Student: The target is a bacterial regulatory protein of the LuxR family, possibly one domain of it: MKFTKFIKPELEQIKENANFTEEEERIFSLLCRGFSQKQISTKENLSLRTIEYRVRDIKDKIERTGVFDWMKKNC

The starting binder is this nanobody: QLQLVESGGGLVQAGGSMRLSCAASGSGNFIASGWHRQAPGKQRELVAAIIVDFTKYDDSVKGRFTISRDNTKNTVYLQMNSLKVEDTAVYYCARFSNTRGRSPVYWGQGTQVTVSS

Modelled complex:
Amino acid sequence: MKFTKFIKPELEQIKENANFTEEEERIFSLLCRGFSQKQISTKENLSLRTIEYRVRDIKDKIERTGVFDWMKKNC
Amino acid sequence: QLQLVESGGGLVQAGGSMRLSCAASGSGNFIASGWHRQAPGKQRELVAAIIVDFTKYDDSVKGRFTISRDNTKNTVYLQMNSLKVEDTAVYYCARFSNTRGRSPVYWGQGTQVTVSS
């Protein structure tokens, strides 16, 4: 879709810096496409609780890239 | 080419709610979006940020403010609930990009939010 195309290069920047595992990249890509964690649970054949833990790990890795801190300092 | 237009600001009583909108016009690149605010005599500060559906908030607004986006409209929102007088500020929409050692930030014009007691 048009809007997904506009955010693609920045998604690659996050992937490049966040050091995602292959599983995390798949889950992150599904999140970017708008799938719920329940839908991702079905697609990845993992329990919802497992997906919840993976999403928390993904969030932690994004935070470790410093992107939010960078946004804060570039006021 | 990219233009960010904030709307939704104004005067509100303490305890009230307000929703700010930030629409992009043009063929801009929406990487990460943030809402910043600048109160009189203070430095501009990040209030909320969103990448995809991952969000982060300044501690002073957690539980009261919600950042969201509508990908189909290229629009980012800030829902502000339980407003306090100290939330009075000019609110700026920002778009952030990490492009090749540059950090271009695109700012909206700002919208005034005034919270009266």

Where do they meet?

Tutor: Every structure and binding outcome here is computed, not measured. Numbering is sequential along each chain, with no antibody scheme. The site is largely helical and hydrophobic. The binder's CDR2 loop covers target residues including L31, I62, V67 and F68, while binder F96 in CDR3 rests against target W70 and M71.

Student: Does the binder edit V105S strengthen or weaken the complex?

Tutor: It is predicted to do neither. In CDR3, V105 only grazes target N74; serine finds no lasting partner, and the pose shifts. The starting design remains the current lead.

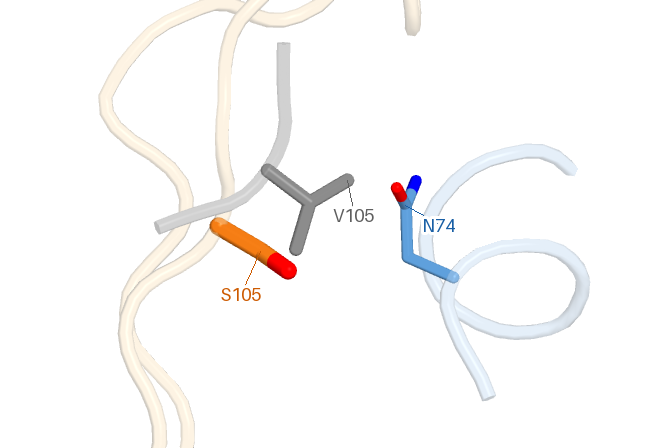
V105S beside target N74, with the old side chain gray, the new one orange and target residues blue. Dashes in these pictures mark polar contacts in a single prediction; the text follows the consensus of the predictions, so the two can differ.

Student: How does F54L/F96Y change binding?

Tutor: It boosts predicted binding and becomes the current lead. In a shifted pose, the smaller L54 in CDR2 keeps target K59 and I62, trading V55 and I58 for E63 and F68. Y96 adds target L11, and framework R69 gains a hydrogen bond to the target's L31 backbone. Neither edit can take sole credit.

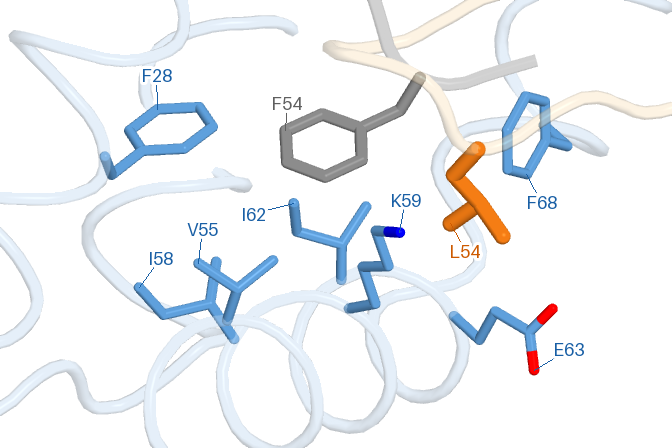
F54L among target V55, I58, K59, I62, E63 and F68.

Student: Does K56R/V105S favour binding or disfavour it?

Tutor: The pair is predicted to favour it, and both edits carry forward. In CDR2, R56 keeps target F68 and adds a salt bridge to E63, plausibly through arginine's longer reach. V105 had come to touch target I7 and pair with the K5 backbone, whereas serine only brushes K5.

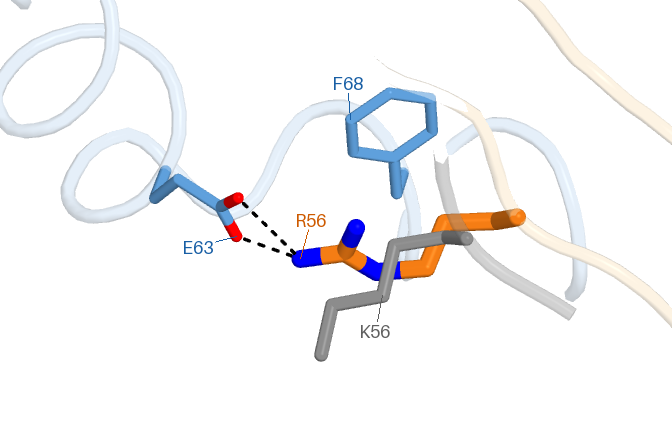
K56R with target E63 and F68.

Student: Is S103F an upgrade or a downgrade?

Tutor: A predicted downgrade. In CDR3, S103 lies against target E12 and hydrogen-bonds to it through the backbone. Phenylalanine touches target L11 instead, apparently a poor exchange for that polar link.

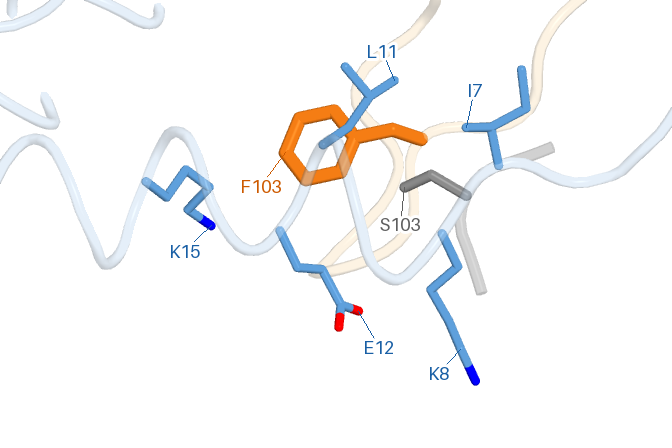
S103F near target L11, E12 and K15.

Student: Does R56E weaken or strengthen binding?

Tutor: It weakens predicted binding greatly. Arginine bridges to target E63, whereas the glutamate variant cannot be placed reliably. Two facing negative charges probably repel.

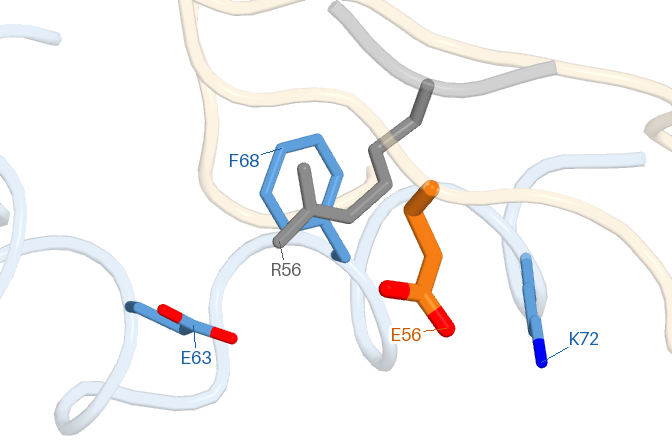
R56E with target E63, F68 and K72.

Student: Gain, loss or no change from Y96F/S97Y?

Tutor: A computed loss. F96 keeps target M71 but gives up L11, and binder R69 loses its bond to target L31. Neither residue at 97 holds a contact, and the two effects cannot be separated.

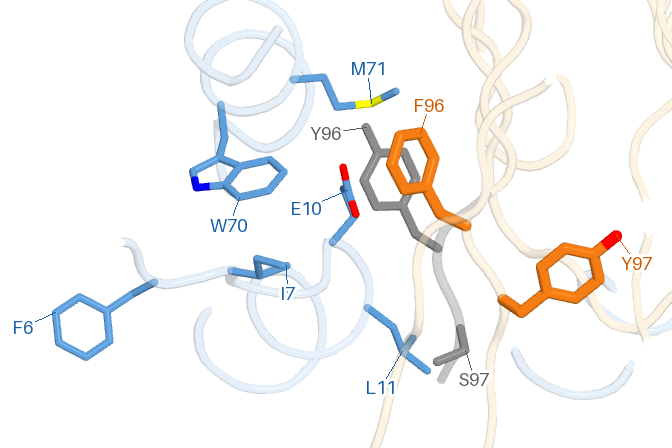
Y96F/S97Y near target L11, W70 and M71.

Student: Does S97K strengthen or weaken the complex?

Tutor: It weakens the modelled complex. Neither serine nor lysine at this CDR3 position engages the target consistently, so the contacts do not explain why.

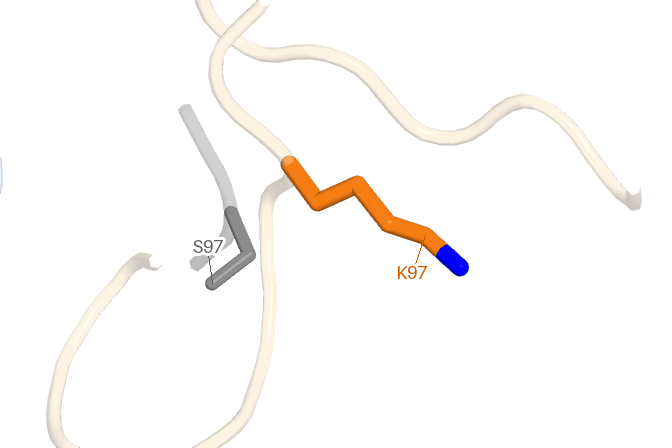
S97K, with no target residue close enough to draw.

Student: What does S103P do to binding?

Tutor: It erodes predicted binding. The pose shifts and position 103 lets go of target E12. Proline lacks a backbone NH and restricts the loop, either of which could cost the hydrogen bond.

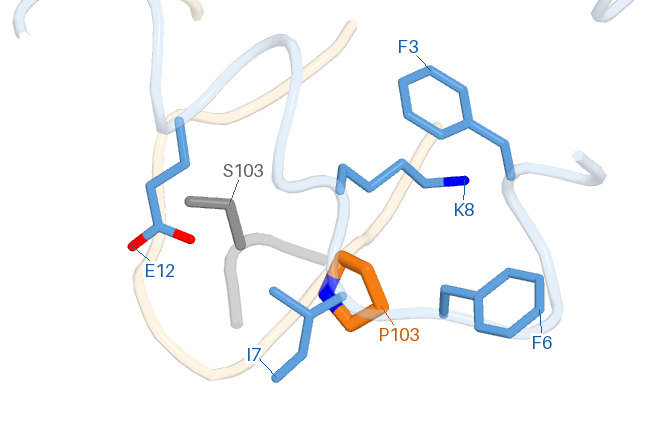
S103P near target I7, K8 and E12.

Student: Does A32L/V52N favour binding or disfavour it?

Tutor: It strongly disfavours binding in the predictions. A32 in CDR1 touches target M71, and V52 in CDR2 covers target F28 and L31; the variant has no dependable pose. Crowding at 32 or a polar amide on that greasy patch could be responsible.

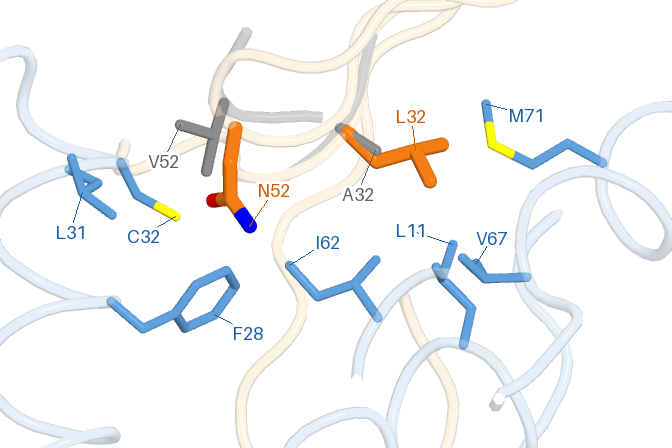
A32L/V52N laid onto the earlier design's pose, near target F28, L31 and M71.

Student: Is Y96F/S103R an upgrade or a downgrade?

Tutor: A modelled downgrade. F96 still meets target L11 and M71 and adds W70, but R103 loses target E12 and merely skims I7. Binder I31 also leaves target L11 and C32. Losing E12 is a plausible cause, shared with the other replacements of S103.

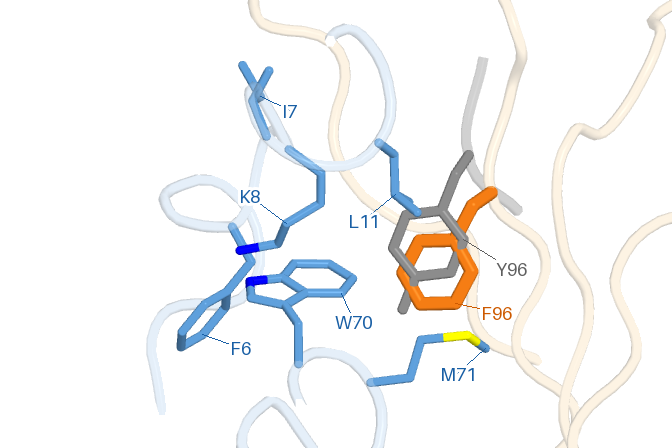
Y96F with target L11, W70 and M71.

Student: Does I31F weaken or strengthen binding?

Tutor: It strengthens predicted binding and joins the current lead. This CDR1 residue keeps target L11 and F28 and exchanges C32 for K15, so the larger ring may fill the space better. Binder S103 also gains hydrogen bonds to target E12 and K15, and binder R102 reaches target I7.

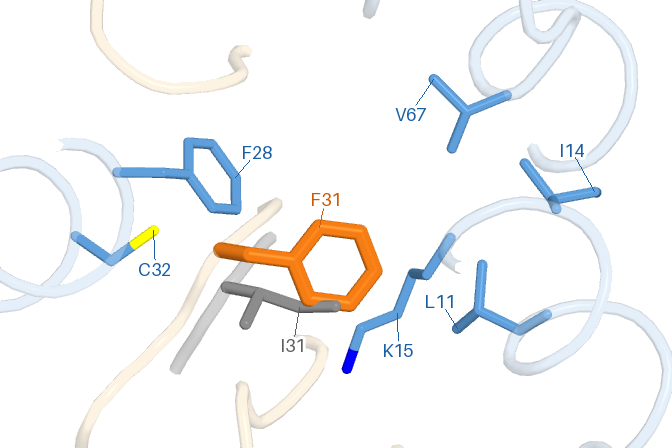
I31F among target L11, K15, F28 and C32.

Student: Gain, loss or no change from I51L/R102K?

Tutor: A large predicted loss. In CDR2, leucine's different branching keeps target I62, V67 and F68 but misses F28. In CDR3, K102 loses target I7 and the backbone hydrogen bond to E12. Binder F31 and S103 both release target K15. Either edit could be at fault.

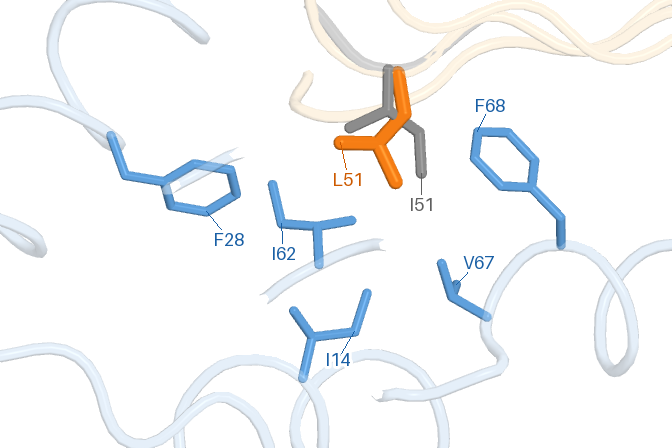
I51L among target F28, I62, V67 and F68.

Student: Does L54H/R102Q strengthen or weaken the complex?

Tutor: It weakens the computed complex sharply, leaving no trustworthy pose. Polar histidine may suit target I62 and F68 less well than leucine, and glutamine may not sustain R102's contacts with target I7 and E12.

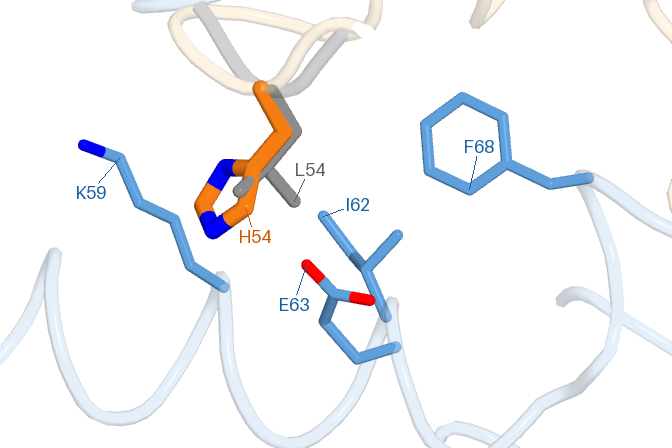
L54H laid onto the earlier design's pose, near target K59, I62, E63 and F68.

Student: How does S105V change binding?

Tutor: It boosts predicted binding, so valine returns to the current lead. It keeps the backbone pairing that serine now makes with target F6, swapping the hydroxyl's hydrogen bond for contact with K8. Binder S103 pairs with the target's K8 backbone, and binder G101 bonds to target E12. Valine's preference for extended strands may help here; in the starting pose, lacking that pairing, the choice made little difference.

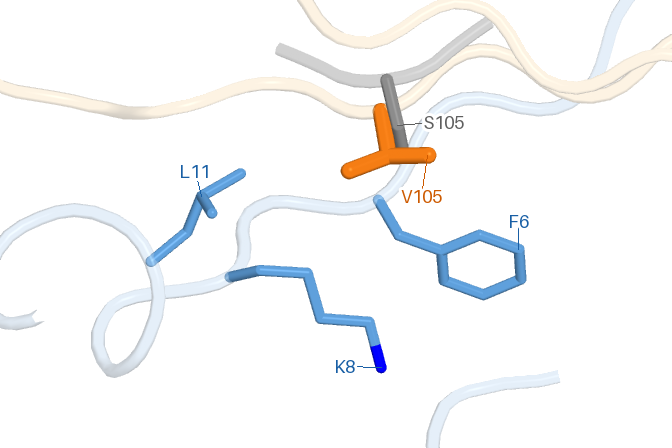
S105V with target F6, K8 and L11.

Student: Does I51L/R100S favour binding or disfavour it?

Tutor: It is predicted to disfavour it heavily. L51 again misses target F28, while position 100 in CDR3 loses only a faint touch on target E12. Backbone hydrogen bonds involving binder R69, R102 and S103 also vanish. Two large losses make I51L the suspect, though it is never tested alone.

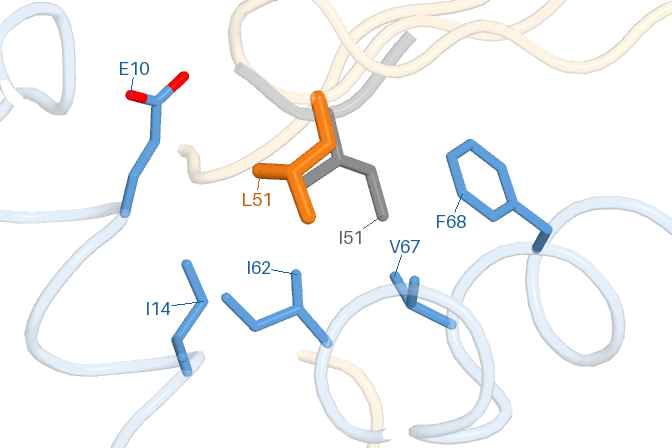
I51L with the old binder laid onto the new pose, near target I62, V67 and F68.

Student: Is Y96N/T99L an upgrade or a downgrade?

Tutor: A steep predicted downgrade. In CDR3, T99 hardly reaches target E12 and K15, whereas leucine settles against F20, E25 and F28. But N96 abandons target W70 and M71, the pose shifts, and framework contacts with target F3, K72 and C75 disappear. The new packing seemingly cannot compensate.

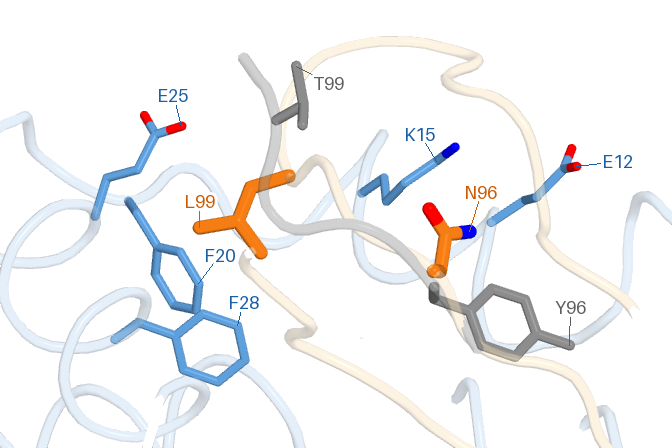
Y96N/T99L with the old binder laid onto the new pose, near target F20, E25 and F28.

Student: Which design is best overall?

Tutor: The one carrying I31F/F54L/K56R/F96Y, with V105 restored. It is predicted to bind far better than the start, with a confidently modelled interface: QLQLVESGGGLVQAGGSMRLSCAASGSGNFFASGWHRQAPGKQRELVAAIIVDLTRYDDSVKGRFTISRDNTKNTVYLQMNSLKVEDTAVYYCARYSNTRGRSPVYWGQGTQVTVSS

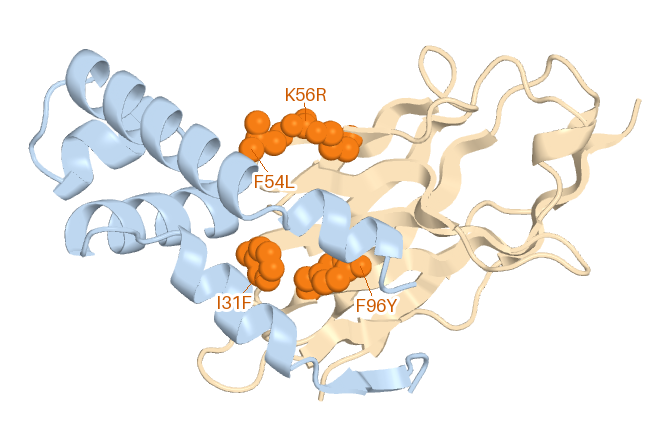
The final complex, target pale blue and binder pale orange, with side chains that differ from the start as orange spheres.

Student: What does this target want from a binder?

Tutor: The predictions favour a hydrophobic centre, with binder F31, I51, V52 and L54 covering target F28, L31, I62, V67 and F68, and small A32 and aromatic Y96 against target M71. At the edge, they favour positive R56 facing target E63. In CDR3, they favour S103 bonding to target E12 and K15, and V105 pairing with the target strand at F6.

They disfavour a negative charge at binder position 56, bulk or proline at 103, and lysine at 97. Paired edits also suggest, less certainly, avoiding leucine at 32 or 51, polar replacements at 52 or 54, and the loss of Y96 or R102.